# Side-chain preferences of a minibinder against an AraC effector-binding domain

The starting design is a helical minibinder of 79 residues, modelled against an AraC effector-binding domain-containing protein from Jeotgalibaca. Its third helix lies at the centre of the interface, with the second and fourth helices adding contacts around it. All structures and binding outcomes described here are computed predictions, and none has been measured.

Target sequence: MPRISDWQIVKRPSVPSLSITSTVALKDLNKEIRNQKEKLSQYLNAQHIYPADHFYVRYHSFSKTSVDLEAGFPLFQAVEGQALIESKEKEAGLYLTCLFQGPHKKIPPVYREMEDWLVENHYQTNGQSEEIYLNEKVLDELLVTQILIPISEVVNGKRK

Starting binder sequence: MSEERKKKEKKLEEMLKRLRKKLRPYLSDYSDEEFEEFMSALEASVTNPGPSSGAILKVFEKVEKIVLEELEEEEKKKQ

A model of the two together, with the target as the first chain:
């Protein structure tokens, strides 16, 4: 049961977030993401702030051995950060999105499908992606992840 | 737990040996150090799955099919 929704194009507004931006070795990625989520959760709890939405990771770029990422929680209003925890905004824009159900290791074919869809429908992307983890602590087959890639129209000889 | 854990570690080691052999030609532009770092990342994603498992495979799309096929075959052997 890979993709469980149609492709959707959504226009997302800028949204306040509390996040950690980092460069992480690929071999440490799962551990570091969990550590960052824990730090953010503890900070929000200490401030008595309930997040507006689920935990997300935005992948900015990859090298052969590392990842530039932003891990965070959306908020109802901006909240001051501390140390590595930053007050930021989730990037507004146009996104292609879908829902995926299953183990995270089976997500990559969905990205290939998304890129094929973009080419057929005359959109382009910038190589970034975002994953929103809609549930947790269930069997891997029951995990639901919202996948988003930022997009823009390809217009008459203009690349942007 | 210690005997069952040792069996799981041995099965994992064997799968990673097969993947190493299958993947090296497809990552020929990697130095030996970069390839070993990639294999370490892959091992970590298998032993400690989480959100980044998909991200690792997404980056290396030319090898994702090989990795996914090997993981599916290993799941069949557990039956």

In the binder's helix 3, Ser52 hydrogen-bonds to target Asn30, Ala55 rests against target Tyr59 and Phe62, and Lys58 lies along target Tyr111. The preceding loop reaches target Asn30, Arg34, His104 and Tyr133. Helix 2 covers target Leu26, Lys27, Lys64 and Thr65, while helix 4 forms salt bridges with target Lys105 and Arg112. Each design is built from, and compared with, the best one so far, called the incumbent. Mutations always refer to the binder.

## Helix 3 and the surrounding contacts

With Ala55Asp, the predicted affinity of the binder for the target falls sharply. Alanine's methyl group sits against target Tyr59 and Phe62, whereas the aspartate variant cannot be placed reliably. Stripping water from a carboxylate to bury it beside aromatic rings is probably too costly.

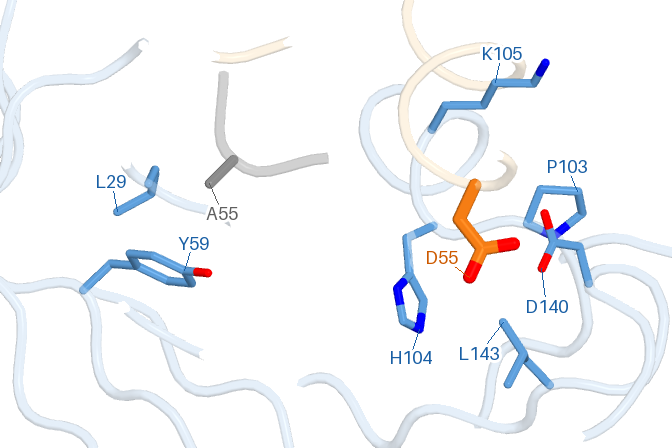
Ala55Asp is overlaid on the incumbent's pose near target Tyr59, His104 and Lys105, with the old side chain gray, the new one orange and target residues blue. Dashes in these pictures mark polar contacts in a single prediction; a bond that most other predictions lack is treated as absent in the text.

The Gly50Tyr variant's modelled binding greatly underperforms the incumbent's. Binder Gly50 makes a backbone hydrogen bond to target His104, and no dependable complex emerges with tyrosine. The loop may need glycine's flexibility, or may lack room for a ring.

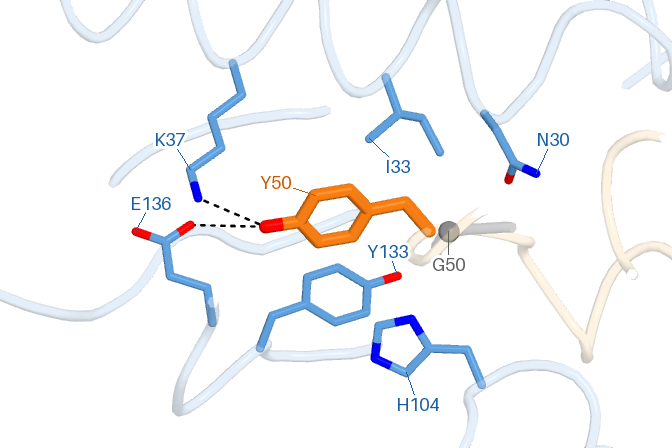
Gly50Tyr is shown with target Asn30, Ile33, His104 and Tyr133.

The model suggests that Tyr30Arg + Gly50Asn + Glu61Asp + Glu75Asp leaves affinity much lower than before. The original residues contact target Lys64, His104, Arg112 and Lys105, respectively, and the variant's pose is uncertain. Shorter acids may reach their salt-bridge partners poorly, and the loop glycine is again lost, but these effects cannot be separated.

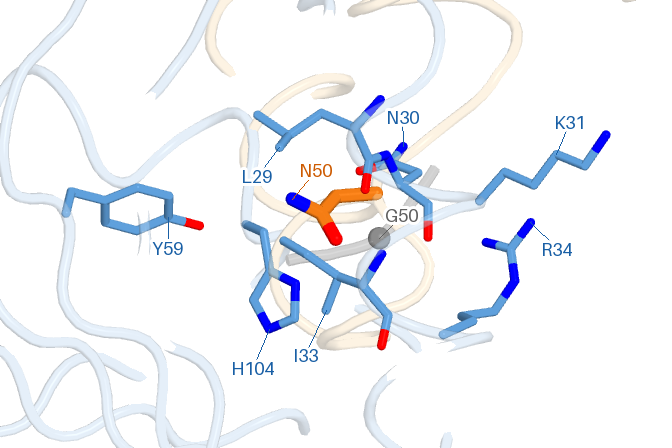
Gly50Asn is overlaid on the incumbent's pose near target Asn30, Arg34 and His104.

With Lys58Glu, predicted affinity drops steeply. The lysine lies against target Tyr111, while the variant has no convincing placement. Glutamate is shorter and reverses the charge, so it may cover the ring less well and be repelled by nearby target Glu131.

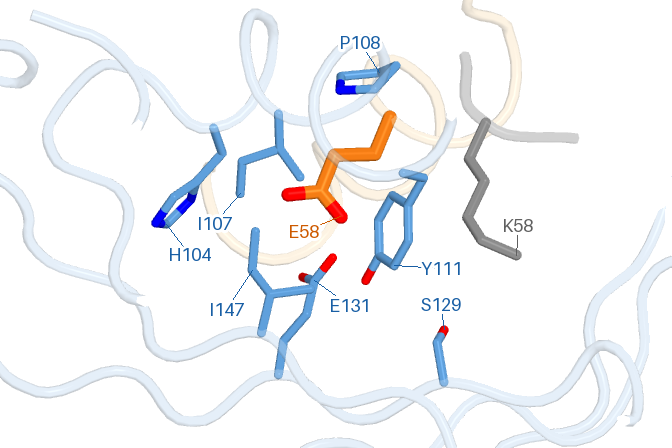
Lys58Glu is overlaid on the incumbent's pose near target Tyr111, Ser129 and Glu131.

The Lys58Asn + Val59Leu + Glu72Lys variant underperforms the incumbent in computed binding. Beforehand, binder Lys58 and Val59 meet target Tyr111 and Phe62, and binder Glu72 only grazes target Lys106. The new contacts are unresolved. Losing the long cation at position 58 is a plausible cause, though the other mutations may contribute.

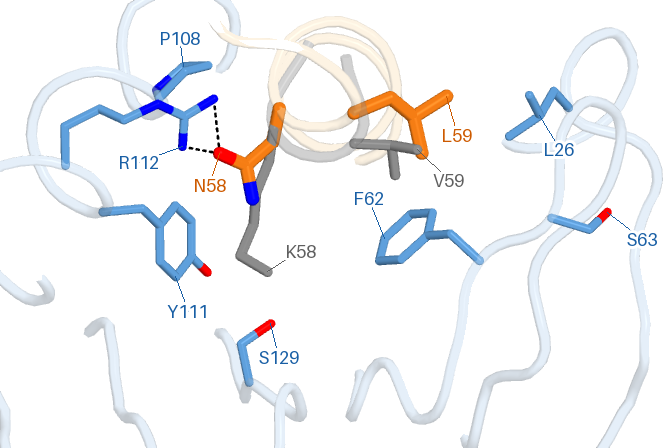
Lys58Asn and Val59Leu are shown with target Leu26, Phe62 and Tyr111.

Modelling indicates that Pro51Thr + Ser53Asp + Leu68Asp leaves affinity far lower. In the incumbent, the proline touches target His104 and Tyr133, the serine His104 and Lys105, and the leucine Pro109. No reliable pose remains, perhaps because the loop loses rigidity while nonpolar contacts give way to polar groups.

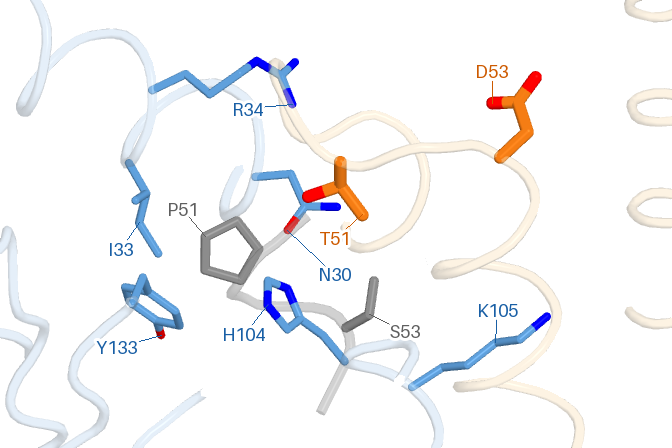
Pro51Thr and Ser53Asp are overlaid on the incumbent's pose near target His104, Lys105 and Tyr133.

With Tyr30Val + Ser40Thr + Ala41Val, expected affinity falls a long way. Binder Tyr30 leans on target Lys64, while Ser40 and Ala41 sit against the target's Leu26–Lys27 patch. The variant cannot be positioned with confidence. Its β-branched side chains might crowd that patch or destabilize helix 2.

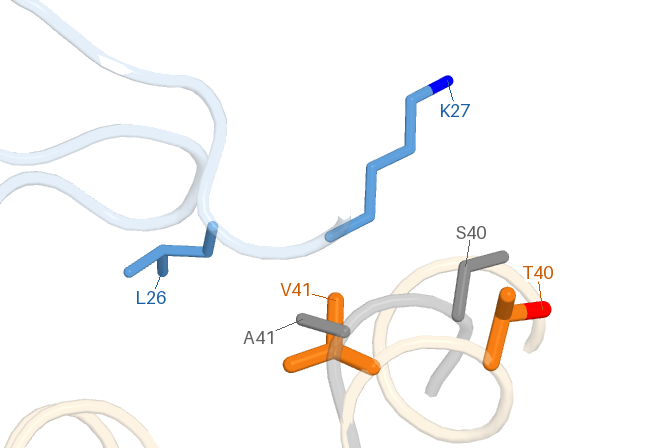
Ala41Val and Ser40Thr are shown with target Leu26 and Lys27.

The Tyr30Phe + Asn48Glu + Pro51Met + Ala55Asp variant's predicted binding trails the incumbent's. Among the contacts at stake are the hydrogen bonds from binder Asn48 to target Asn30 and Arg34, but the new arrangement is uncertain. Ala55Asp, unfavorable alone, probably contributes, although the contacts do not explain why this loss is smaller.

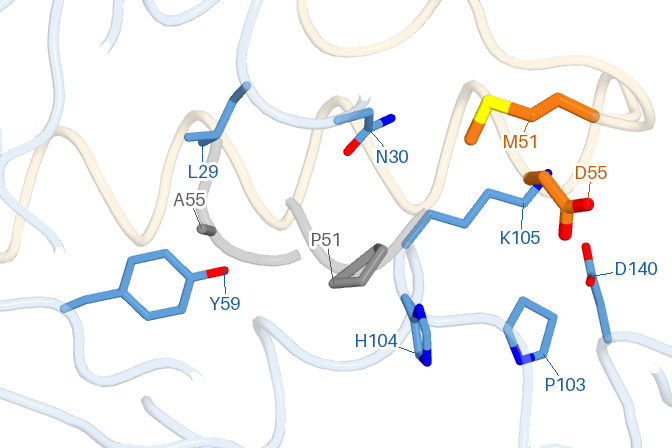
Pro51Met and Ala55Asp are overlaid on the incumbent's pose near target Asn30, Tyr59 and His104.

The model suggests that Ser52Gly leaves affinity far higher than before, and this design becomes the incumbent. Serine touches target Leu29 and bonds to Asn30 through both side chain and backbone, whereas glycine keeps only the backbone bond. Elsewhere, binder Glu75 gains a salt bridge to target Lys106, and binder Glu61 trades its backbone bond to target Arg112 for packing. Removing the side chain may let helix 3 seat more comfortably, outweighing the lost hydrogen bonds.

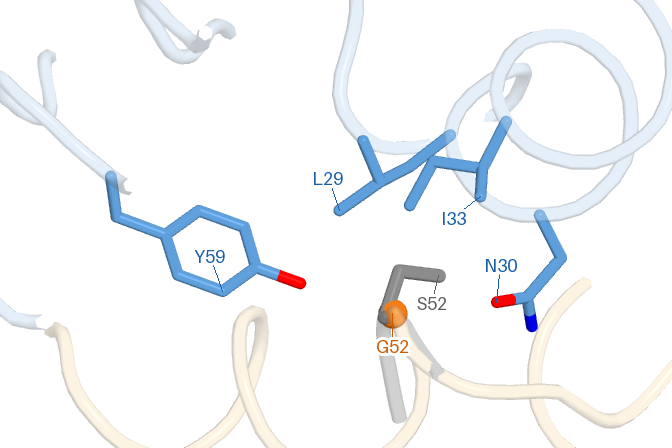
Ser52Gly is shown with target Leu29, Asn30, Ile33 and Tyr59.

With Thr47Lys, computed affinity falls sharply. Binder Thr47, at the end of helix 2, has no persistent target contact, and the lysine variant has no trustworthy pose. The contacts leave this result unexplained.

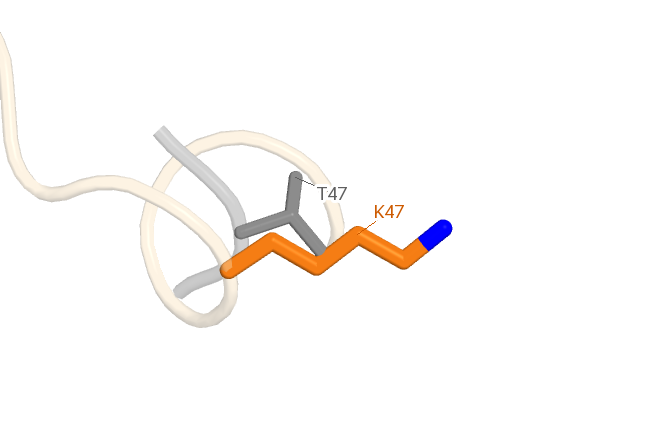
Thr47Lys is overlaid on the incumbent's pose, with no target residue close enough to draw.

The Leu57Ile variant's predicted binding roughly parallels the incumbent's, and the mutation is not retained. Isoleucine keeps leucine's contact with target Pro108 and adds Lys105, while binder Ile56 reaches target Leu29. Helix 4, however, loses packing against target Pro109 and Lys105, so the changes may cancel.

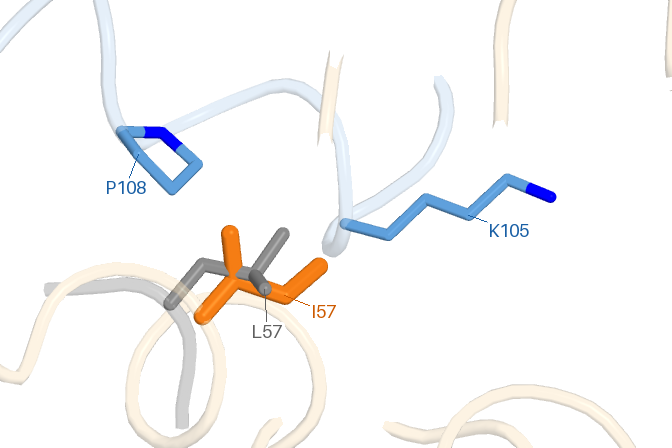
Leu57Ile is shown with target Lys105 and Pro108.

According to the model, Lys58Arg leaves affinity higher, and it is carried forward. In the incumbent, the lysine contacts target Phe62 and Tyr111 and hydrogen-bonds to Ser129. Arginine preserves these and adds target Pro108, although backbone bonds from binder positions 58 and 50 to target Arg112 and His104 disappear. Its broad guanidinium group probably fills the site better while keeping the positive charge that glutamate and asparagine lack.

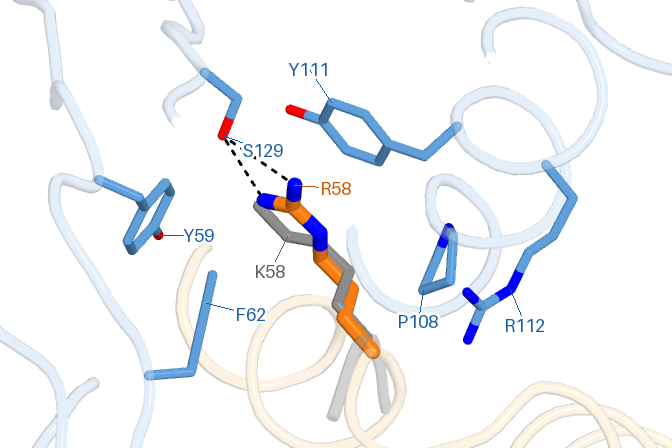
Lys58Arg is shown with target Phe62, Pro108, Tyr111 and Ser129.

## Contacts around target Asn30 and the Lys64 loop

With Gly50Gln, predicted affinity falls. Glycine now only brushes target Asn30 and His104, and glutamine restores the backbone bond to His104. Its neighbours gain contacts with target Lys105, Tyr133 and Asp140, but the binder loses backbone bonds to target Asn30 and Lys64 and packing against Thr65. A side chain here may shift the loop at the expense of other anchors, consistent with the earlier glycine replacements.

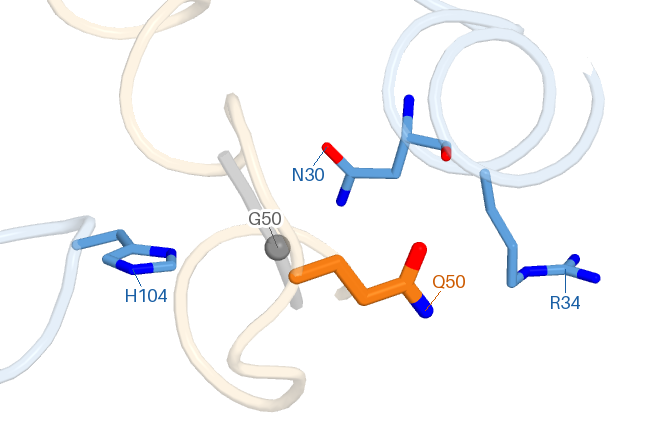
Gly50Gln is shown with target Asn30, Arg34 and His104.

The Phe38Leu + Ser53Thr + Val59Gln + Glu74Leu variant outperforms the incumbent in modelled binding and replaces it. Binder Val59 has no lasting contact by this stage, whereas glutamine lies against target Leu26 and Phe62 and hydrogen-bonds to the backbone of Ser63 and Lys64. Binder Thr53 keeps serine's contacts with target Asn30 and Lys105 and adds a backbone bond to Asn30. Binder Leu38 remains marginal and Leu74 makes no steady contact. Elsewhere, packing is gained on target Lys27 and reduced on Lys105 and Pro108. The new hydrogen bonds could explain the improvement, but no mutation is tested alone.

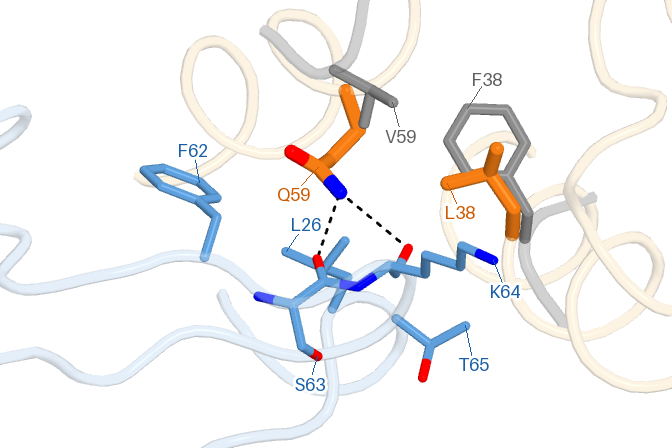
Val59Gln and Phe38Leu are shown with target Leu26, Phe62, Ser63 and Lys64.

The model suggests that Glu37Gln leaves affinity about where it was, so the incumbent stays. Glutamine loses glutamate's packing and salt bridge with target Lys27 but still touches Thr65, which binder Glu34 now also reaches. That salt bridge seems to contribute little, as is common where water competes for the charges.

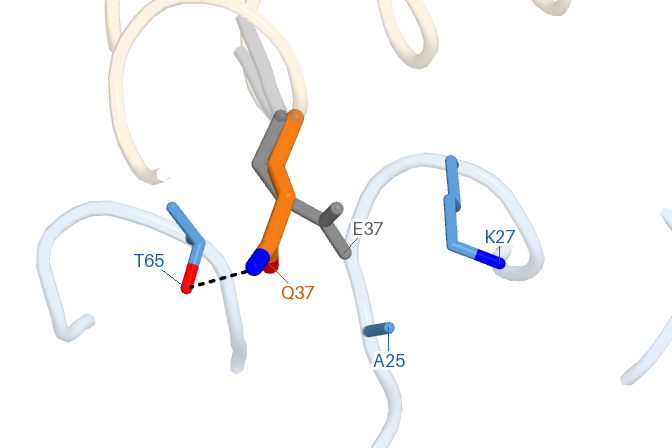
Glu37Gln is shown with target Ala25, Lys27 and Thr65.

With Tyr30Leu + Gly52Val + Arg58Lys, expected affinity drops greatly. Binder Leu30 still meets target Lys64, while Lys58 gives up the contact with target Pro108, reversing an earlier gain. Binder Val52 presses against target Leu29 and Asn30 in place of glycine's backbone bond. Beside it, Pro51 loses target Ile33 and His104, and Thr53 loses its backbone bond to target Asn30. This pattern suggests that valine wedges the start of helix 3 away from the target.

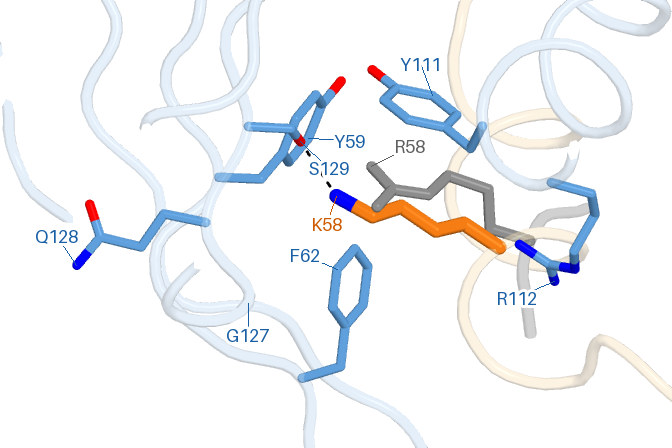
Arg58Lys is shown with target Phe62, Tyr111 and Ser129.

The Asn48Asp + Leu57Ile + Lys78Asn variant's predicted binding surpasses the incumbent's, and all three mutations are kept. Binder Asp48 retains the backbone bond to target Asn30 and turns a hydrogen bond with Arg34 into a salt bridge. Binder Ile57 adds target Pro108 to the contact with Lys105, and position 78 remains without a steady partner. Some contacts lapse, including that of binder Arg58 with target Phe62. Since Leu57Ile was about neutral earlier, the salt bridge is the likeliest contributor, though it is not isolated.

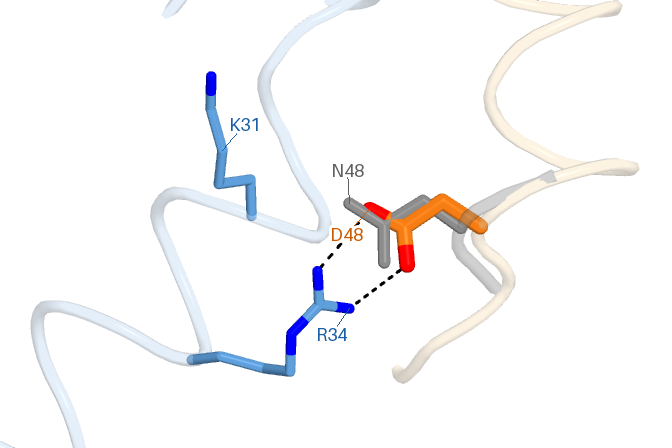
Asn48Asp is shown with target Lys31 and Arg34.

Modelling indicates that Pro51Arg + Gly52Tyr + Gln59Thr leaves affinity far lower than before. In the incumbent, the proline rests on target Ile33, His104 and Tyr133, the glycine bonds to Asn30, and the glutamine reaches the Ser63 backbone. The variant yields no dependable pose. Tyrosine probably overfills position 52, while arginine near target Arg34 and the shorter threonine may add to the penalty.

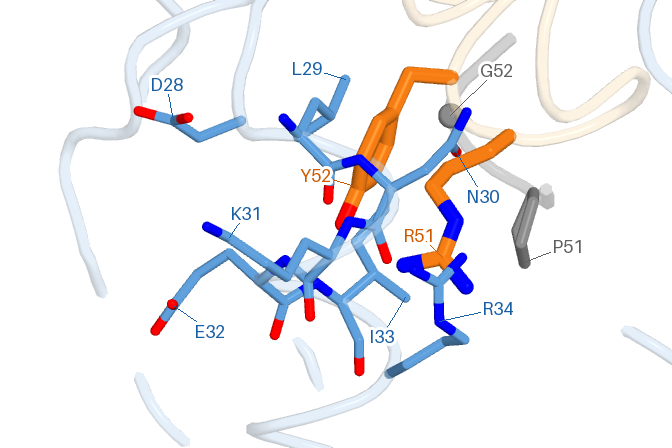
Gly52Tyr and Pro51Arg are overlaid on the incumbent's pose near target Leu29, Asn30, Ile33 and Arg34.

## The interface as a whole

The best design carries Phe38Leu + Asn48Asp + Ser52Gly + Ser53Thr + Leu57Ile + Lys58Arg + Val59Gln + Glu74Leu + Lys78Asn. It is predicted to bind far better than the starting design, with a confidently modelled interface.

Final binder sequence: MSEERKKKEKKLEEMLKRLRKKLRPYLSDYSDEEFEELMSALEASVTDPGPGTGAIIRQFEKVEKIVLEELEELEKKNQ

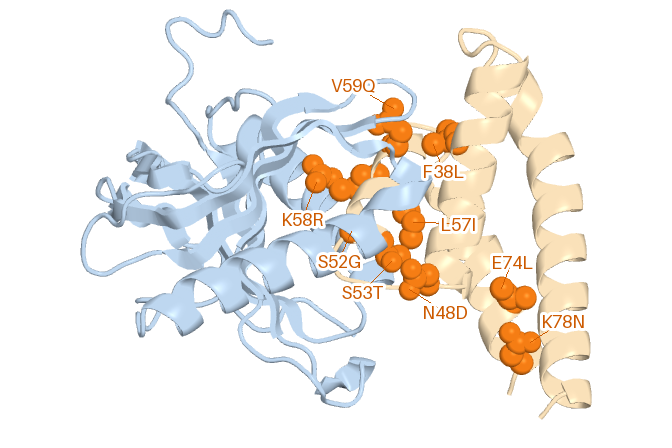
The final complex shows the target in pale blue and the binder in pale orange, with side chains that differ from the start as orange spheres.

The predictions favor a close fit of helix 3 and its preceding loop. The clearest preferences in the binder are glycine at 52 against target Asn30, glycine at 50 near target His104, alanine over aspartate at 55 against target Tyr59 and Phe62, and arginine at 58 beside target Tyr111 and Ser129.

Combined mutations give more tentative support to aspartate at 48 opposite target Arg34, proline at 51, threonine at 53, and glutamine at 59, long enough to reach the target's loop backbone. At the margins, binder Glu34, Glu64 and Glu75 pair with target Lys64, Arg112 and Lys105, whereas the charge at binder position 37 appears dispensable. The predictions argue against bulk at 50 or 52, acidic side chains at 55 or 58, and lysine at 47.